Designing a nanobody against a colicin E3-like ribonuclease domain

How can one binder suit a patch where acidic and basic side chains crowd around an exposed aromatic ring? That is the problem posed by this loop-rich site on a colicin E3-like ribonuclease domain-containing protein from Clostridia. Covering the ring calls for nonpolar surface, yet burying its charged neighbours is costly unless they find partners.

Target sequence: MRLKIRRNKHLIPYSPPSFLEDCFILSKRIEGKKTWKSRDGKRLYQWDSQHGDVEIYSAKNGVHLGSADKITGRTIKPAVKGRKLSDV

Starting nanobody: QVQLVESGGGLVQAGGSLRLSCAASGSTSGLSIMGWYRQAPGKQREVVATSLSDGTTLYADSVKGRFTISRDNDKNTVDLQMNNLKPEDTADYYCRAIYQYSETRQSGYWGQGTQVTVSS

Folding the sequences together gives this model.
Amino acid sequence: MRLKIRRNKHLIPYSPPSFLEDCFILSKRIEGKKTWKSRDGKRLYQWDSQHGDVEIYSAKNGVHLGSADKITGRTIKPAVKGRKLSDV
Amino acid sequence: QVQLVESGGGLVQAGGSLRLSCAASGSTSGLSIMGWYRQAPGKQREVVATSLSDGTTLYADSVKGRFTISRDNDKNTVDLQMNNLKPEDTADYYCRAIYQYSETRQSGYWGQGTQVTVSS
Repeated sequence: MRLKIRRNKHLIPYSPPSFLEDCFILSKRIEGKKTWKSRDGKRLYQWDSQHGDVEIYSAKNGVHLGSADKITGRTIKPAVKGRKLSDV
Repeated sequence: QVQLVESGGGLVQAGGSLRLSCAASGSTSGLSIMGWYRQAPGKQREVVATSLSDGTTLYADSVKGRFTISRDNDKNTVDLQMNNLKPEDTADYYCRAIYQYSETRQSGYWGQGTQVTVSS
């Protein structure tokens, strides 16, 4: 008799250390997600639990700007065309 | 080469006010962002307020309406006026300054901190 094991989706929770520790935490969620704002107010960040990195958006208009390394905050993936946060 | 010296911490009753001051010295001509952070016992450090060289200010939601950051670019000082203090504001407060070398290269500096205790 063979046991059947269901695989669940793999999610990577956010945990420090991170450059996000130097960012403001917004009191509101944007698109249902916890959101950080950079010290200079130009960037919004959200955790990407699928890939374990940080999505970068313009605070001005919500346009996706790429993905950042969790530790350093350096951009490691380019912007995805058409990806945008609403209600920024 | 940038040194930050905080002053103004102390013990204050809830509802009271306190003014923190931070003076930067050394190679200060490239400072772009100055601000205040705090760390309560057993908690992660958090940003409280920032001031950009152009006068823009940003605040943590928890302190909006109660705290006011002000900056004097000629003296390279940044002050934090804290009004209507609450026990939750009890923390070590740190000055931070960012020196901008280029669009992609910067250095951050910390002060040694000043303790604020708000008694109930």

All structures and binding changes here are computed predictions, not laboratory measurements. Numbering runs sequentially along each chain.

Initially, the nanobody's framework residues Tyr37, Val47 and Asp61 meet the target's Asp22, Cys23, Phe24 and Ser27, while its CDR loops cover target Phe24 and the Arg39 to Gly41 stretch. Each candidate carries substitutions in the nanobody and is compared with the reference, the best design so far.

1. Problem: Does L58K/Y59W/I98E/Q106E improve predicted binding over the reference? Solution: No, it declines, and the candidate has no reliable pose. In the reference, CDR2's Leu58 rests on target Phe24, Asp40 and Gly41, and CDR3's Ile98 on Arg39; Tyr59 and Gln106 only graze the target. Charging two nonpolar contacts may cost more than it returns.

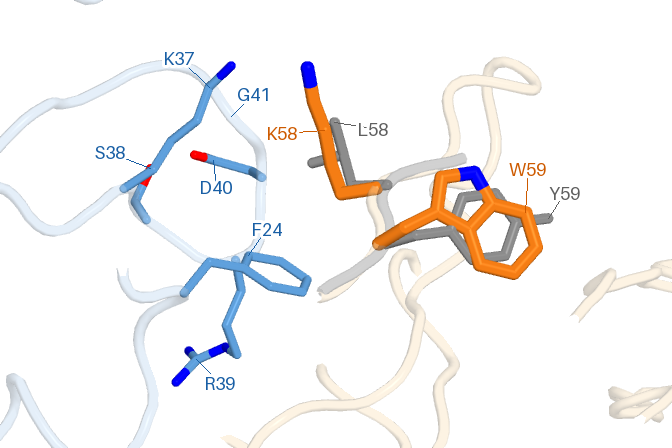
L58K/Y59W overlaid on the reference pose near target Phe24 and Asp40, with old side chains gray, new ones orange and target residues blue. These views use one predicted model apiece and draw its polar contacts as dashes; the text counts only contacts that most of the models share.

2. Problem: Estimate whether L52Y/R96W/I98Y/Q106I improves, impairs or maintains predicted binding. Solution: It likely impairs it, leaving no dependable pose. Replacing CDR3's Arg96 removes a like charge near target Arg39, but three new rings, including one where CDR2's Leu52 meets target Asp40, may be hard to fit together.

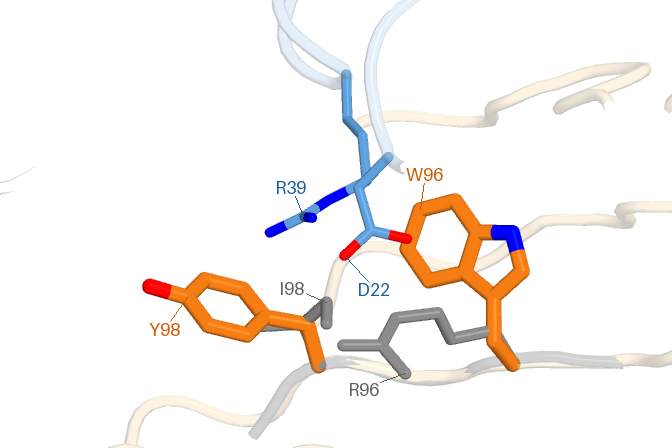
I98Y/R96W overlaid on the reference pose near target Asp22 and Arg39.

3. Problem: How would I33V/T50S/L52N/R96K change engagement with the target? Solution: Predicted engagement weakens, and the pose is uncertain. CDR1's Ile33 and CDR2's Leu52 lie against target Asp40, while CDR2's Thr50 touches Phe24 and hydrogen-bonds to the Arg39 backbone. Trimming several side chains at once may leave too little contact.

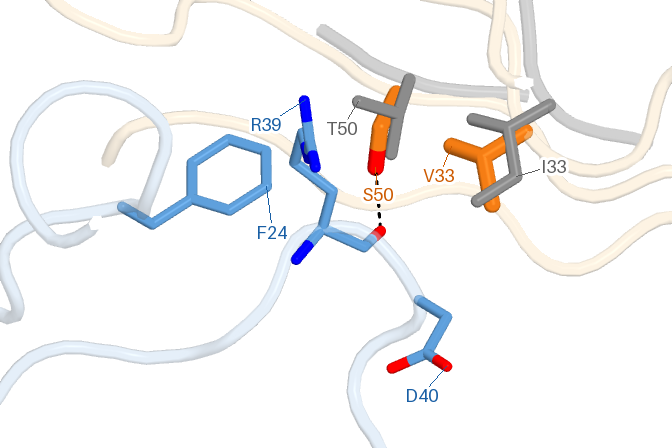
T50S/I33V near target Phe24, Arg39 and Asp40.

4. Problem: Is T50W/Y59D predicted to bind more weakly or more strongly than the reference? Solution: The prediction is weaker binding, with no convincing pose. Tryptophan may be too large for Thr50's place between target Phe24 and Arg39, although the charge replacing Tyr59 at the edge of Phe24 could also matter.

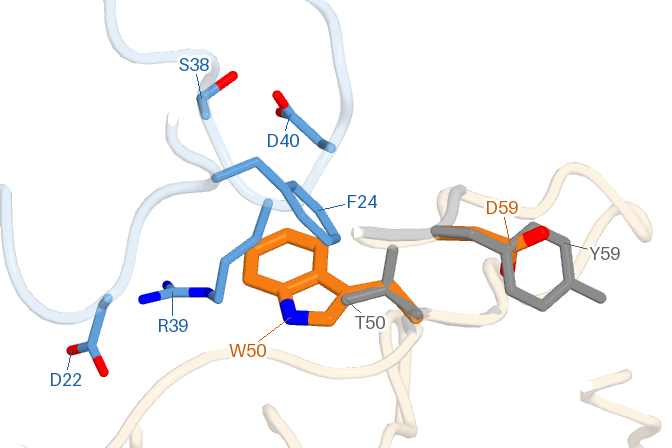
T50W/Y59D overlaid on the reference pose near target Phe24 and Arg39.

5. Problem: How does L58K/I98Q fare against the target? Solution: It is predicted to fare worse and finds no settled pose. Lysine replaces the leucine on target Phe24, and glutamine the isoleucine on Arg39. Both long, flexible replacements may pack poorly, and lysine could also be repelled by target Lys37.

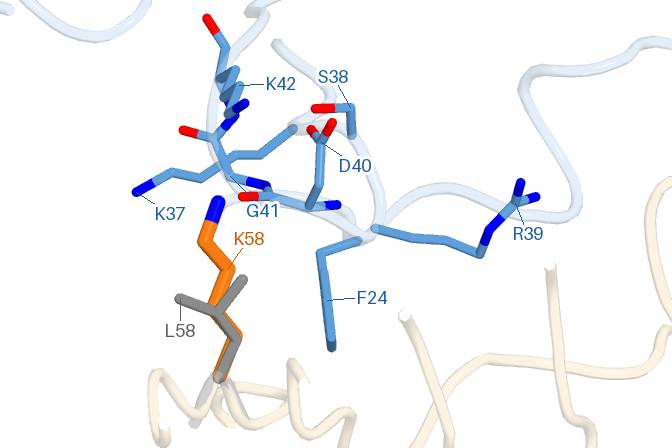
L58K overlaid on the reference pose near target Phe24, Lys37 and Asp40.

6. Problem: Is binding expected to improve with T50E/L52I/L58F/Y59F? Solution: No, it is expected to decline, and placement is unreliable. All four substitutions lie in CDR2, facing target Phe24 and the Arg39 loop. Glutamate at binder position 50 might attract Arg39, but would also press a charge against Phe24.

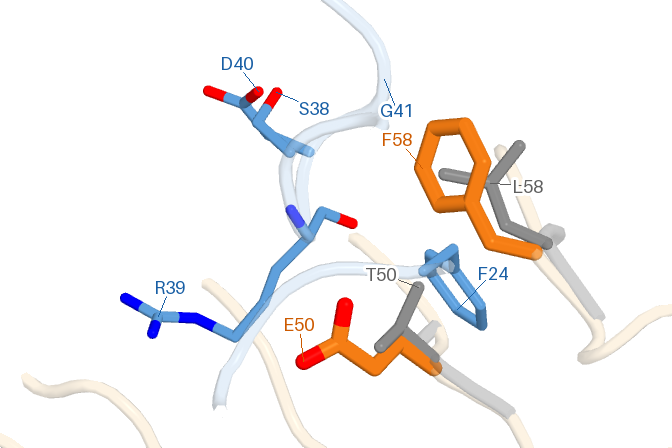
L58F/T50E overlaid on the reference pose near target Phe24 and Arg39.

7. Problem: Should T50F/L58I improve, impair or maintain predicted binding? Solution: It likely impairs it, with no trustworthy pose. Thr50 and Leu58 both contact target Phe24. The replacements are nonpolar, so shape is a plausible culprit: one adds a rigid ring, the other branches closer to the backbone.

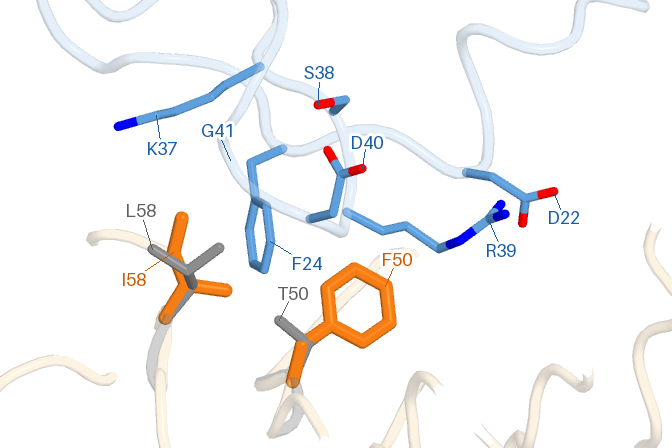
L58I/T50F overlaid on the reference pose near target Phe24, Arg39 and Asp40.

8. Problem: What does L52T/I98W/T104N/Q106E do to engagement? Solution: It greatly strengthens predicted engagement, and this becomes the reference. Thr52 keeps leucine's contact with target Asp40, and Trp98 keeps isoleucine's with Arg39, offering a broad ring that suits arginine. Asn104 newly brushes target Arg39 and Thr72, while Glu106 makes no lasting contact. Binder Val47 leaves target Cys23, but CDR3's Tyr101, Ser102 and Glu103 gain contacts with target Asp40, Arg39 and Phe19, respectively. A better-seated CDR3 may explain the gain, though no substitution is isolated.

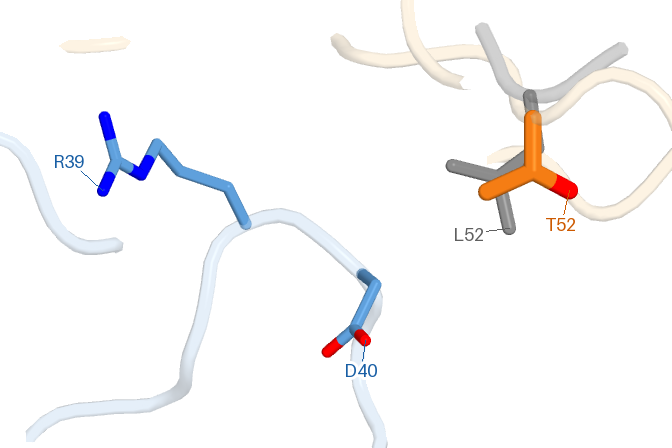
L52T near target Arg39 and Asp40.

9. Problem: Is Y101L/R105Y expected to bind more weakly or more strongly? Solution: Predicted binding is stronger, so this becomes the reference. In CDR3, Leu101 only skims target Asp40 and Lys42, where tyrosine covered Ser38 to Asp40. Tyr105 gives up arginine's salt bridges to target Glu21 and Asp22, but packs against Phe19, Asp22, Cys23 and Arg39 and hydrogen-bonds to the Arg39 and Thr72 backbones. Binder Glu103 loses its Phe19 and Arg39 contacts, while Arg96 no longer crowds target Arg39. The new packing and reduced repulsion may outweigh the losses.

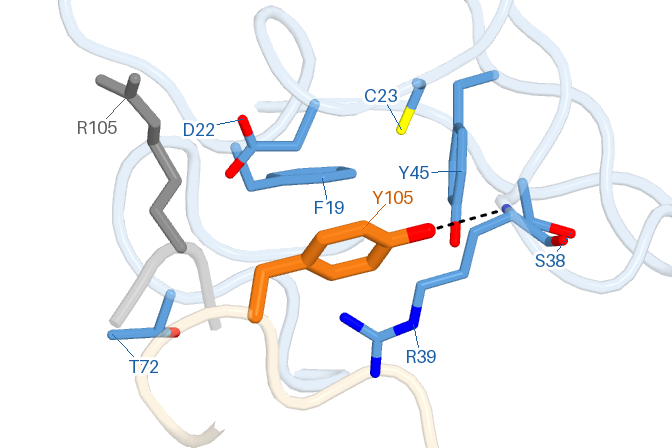
R105Y near target Phe19, Asp22, Arg39 and Thr72.

10. Problem: How does T50S/Y59R/L101R/S102A compare with the reference? Solution: It is predicted to fare far worse, with no reliable pose. Serine trims Thr50's contact with target Phe24 and Arg39. The other three positions touch only lightly, but two new arginines may be unwelcome near target Arg39 and Lys42.

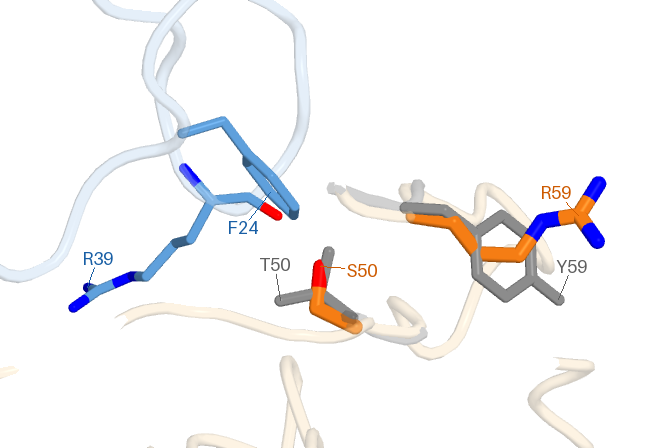
T50S/Y59R overlaid on the reference pose near target Phe24 and Arg39.

11. Problem: Does W98I/N104T/Y105T/E106Q improve predicted binding? Solution: No, it declines sharply. Ile98 still meets target Arg39, but Thr105 retains none of tyrosine's contacts. Thr104 only grazes target Arg74, which asparagine packed against, and Gln106 brushes Arg39 instead of Thr72. Binder Val47 regains target Cys23, while binder Arg45 loses a salt bridge to Asp22. CDR3 seems to lose much of its grip without adequate compensation.

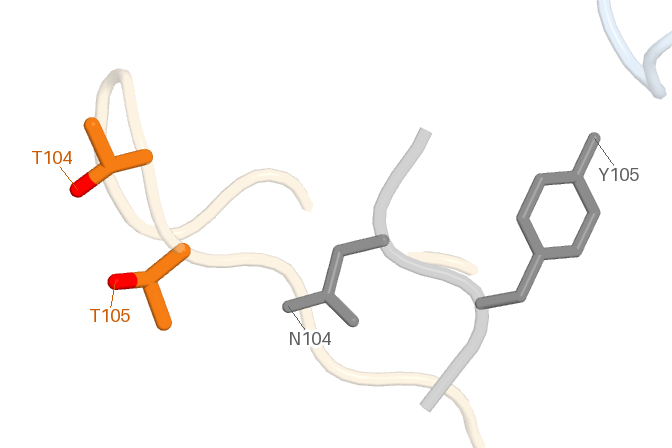
Y105T/N104T with the old binder laid onto the new pose, where no target residue is close enough to draw.

12. Problem: Estimate whether R96N/Q100W/S102E/E103Q improves, impairs or maintains predicted binding. Solution: It likely impairs it severely, and the pose is unresolved. In this reference, Arg96 forms a salt bridge with target Asp22 and Glu103 lies against Arg43, so neutralising both may remove useful attraction. Gln100 and Ser102 have little or no target contact to lose.

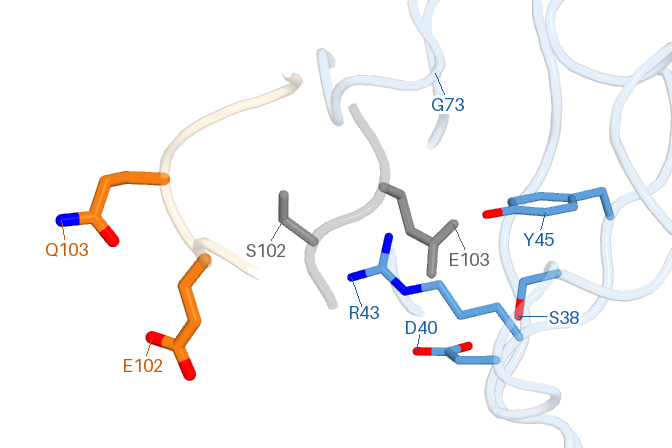
E103Q/S102E overlaid on the reference pose near target Asp40 and Arg43.

13. Problem: How would D54S/T56G/Y105V/E106H change engagement? Solution: Predicted engagement weakens greatly, with no credible pose. Valine is probably too short to reproduce Tyr105's contacts across target Phe19, Asp22, Cys23 and Arg39. Binder Asp54, Thr56 and Glu106 touch little or nothing, though changing them could affect loop shape.

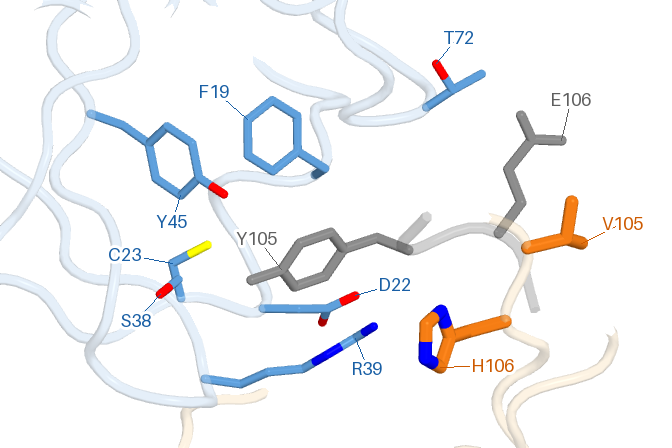
Y105V/E106H overlaid on the reference pose near target Phe19, Arg39 and Thr72.

14. Problem: Is L58N/W98I/E103L/Y105R predicted to bind more weakly or more strongly? Solution: Probably neither; the two are predicted to be roughly equal, and the reference stays. Leu103 and Arg105 lose their predecessors' target contacts, binder Tyr37 leaves target Asp22, and Arg96 again nears Arg39's like charge. However, Asn58 keeps target Phe24 and hydrogen-bonds to the Asp40 backbone, Ile98 holds Arg39, Val47 regains Cys23, and Glu106 forms a salt bridge with Arg39. These gains appear to offset the losses, so Tyr105 is replaceable.

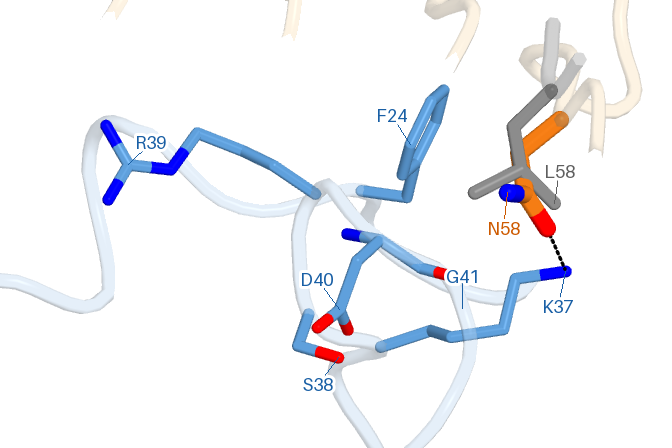
L58N near target Phe24, Lys37 and Asp40.

15. Problem: How does I33Y/T50I/S102Q/E103T fare? Solution: It is predicted to fare much worse, without a dependable pose. Ile33 and Thr50 both touch target Arg39 in the reference, so enlarging them together may crowd it. Ser102 only brushes that arginine, while replacing Glu103 removes an acid beside target Arg43.

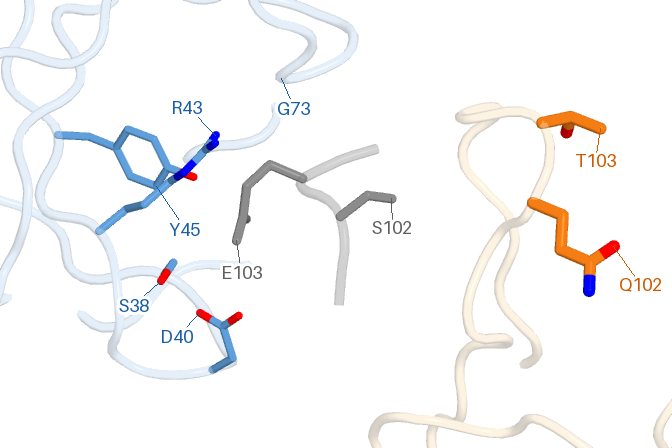
E103T/S102Q overlaid on the reference pose near target Asp40 and Arg43.

16. Problem: Is binding expected to improve with T50L/L58N/Y99K/Y105R? Solution: Yes, predicted binding improves, and this becomes the reference. The pose shifts. Leu50 drops threonine's hydrogen bond but still packs against target Phe24 and Arg39. Asn58 keeps Phe24 and hydrogen-bonds to target Lys37 and the Asp40 backbone, bonds leucine's side chain cannot make. Lys99, like the tyrosine before it, makes no steady contact, and Arg105 gives up Tyr105's. Binder Glu106 gains a salt bridge to target Arg39, although Arg45 loses its bridge to Asp22 and Lys64 approaches target Lys37's like charge. Nonpolar packing flanked by polar partners plausibly explains the gain.

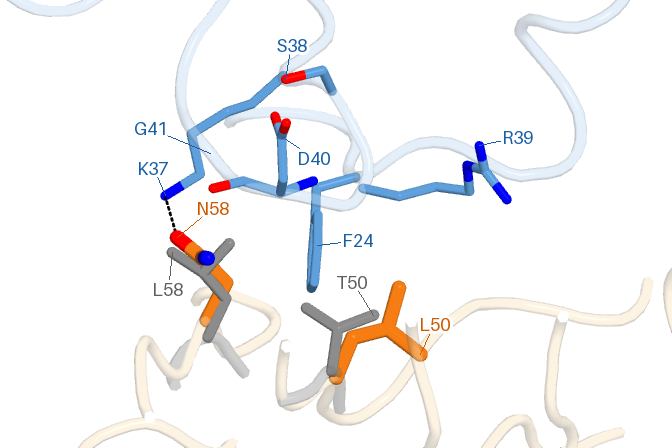
L58N/T50L near target Phe24, Lys37, Arg39 and Asp40.

17. Problem: Should L50T/N58G/L101Y/N104T improve, impair or maintain predicted binding? Solution: It likely impairs it greatly, leaving placement uncertain. Glycine cannot supply Asn58's side-chain bonds, and threonine offers less nonpolar surface than Leu50 to target Phe24. Asn104's backbone hydrogen bond with target Arg74 may also be disturbed; Leu101 has no lasting contact to lose.

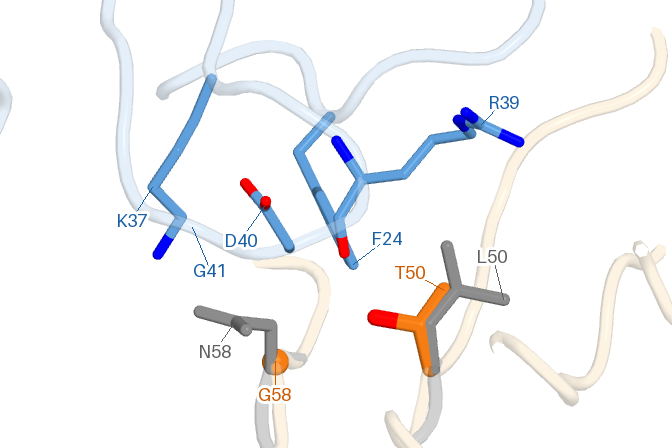
N58G/L50T overlaid on the reference pose near target Phe24, Lys37 and Asp40.

18. Problem: What does I33N/T56L/Y59L/N104Q do to engagement? Solution: Predicted engagement falls steeply, with no reliable pose. Asparagine may pack less well than Ile33 against target Arg39, and Asn104's link to Arg74 may depend on local shape. Thr56 and Tyr59 merely skim target Asp40 and Phe24, so their contacts explain little.

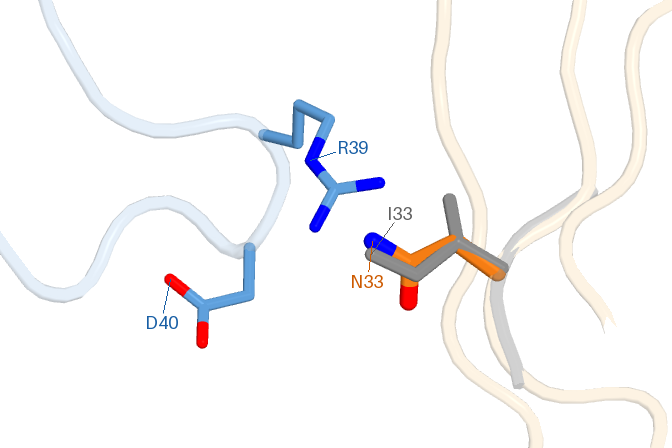
I33N overlaid on the reference pose near target Arg39 and Asp40.

19. Problem: Is T52A/N58L/W98I/E106Q expected to bind more weakly or more strongly? Solution: Predicted binding is far weaker, and no convincing pose emerges. Alanine shortens the side chain on target Asp40, leucine cannot form Asn58's hydrogen bonds, isoleucine removes the ring on target Arg39, and glutamine cannot form Glu106's salt bridge. Since candidate 14 tolerates Ile98, the polar losses seem the likelier cause.

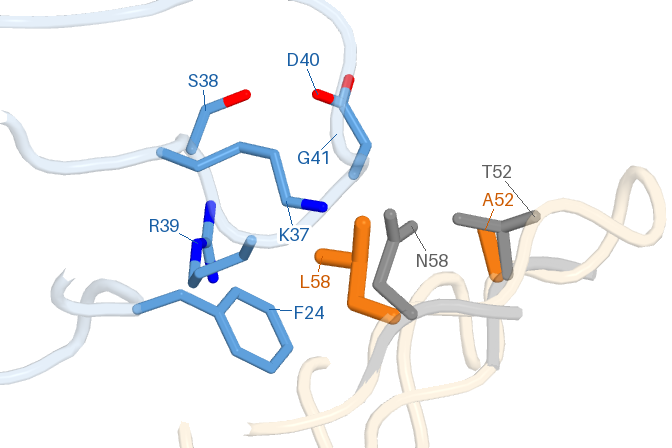
N58L/T52A overlaid on the reference pose near target Phe24, Lys37 and Asp40.

The best design is candidate 16, carrying T50L/L52T/L58N/I98W/Y99K/Y101L/T104N/Q106E relative to the start. Its predicted binding is far better, and its interface is modelled with confidence.

Final nanobody: QVQLVESGGGLVQAGGSLRLSCAASGSTSGLSIMGWYRQAPGKQREVVALSTSDGTTNYADSVKGRFTISRDNDKNTVDLQMNNLKPEDTADYYCRAWKQLSENRESGYWGQGTQVTVSS

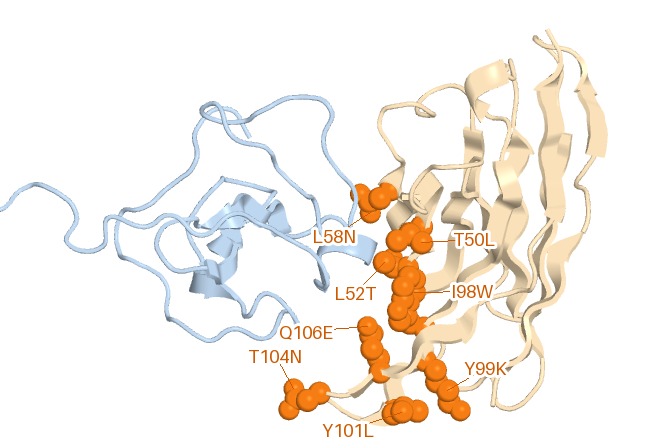
The final complex, with the target pale blue, the binder pale orange and side chains that differ from the start as orange spheres.

What does this target want? The predictions favor surrounding its Arg39 with nonpolar side chains at binder positions 33, 50 and 98 (isoleucine, leucine and tryptophan here), plus an acidic partner, Glu106. For target Phe24 they favor binder Val47 and Leu50, bordered by Asn58, whose amide bonds to target Lys37 and the Asp40 backbone. Binder Thr52 rests on target Asp40, Tyr37 and Arg96 hold Asp22, Asp61 bonds to Ser27, and Asn104 links to Arg74. Tyrosine at binder position 105 offers an alternative set of contacts that the best design does without.

The predictions disfavor rings, glutamate or serine at binder position 50, lysine or glycine at 58, and giving up Arg96 or Glu106 once they have partners. Because substitutions always come in groups, these are preferences for combinations, and each single position remains an inference.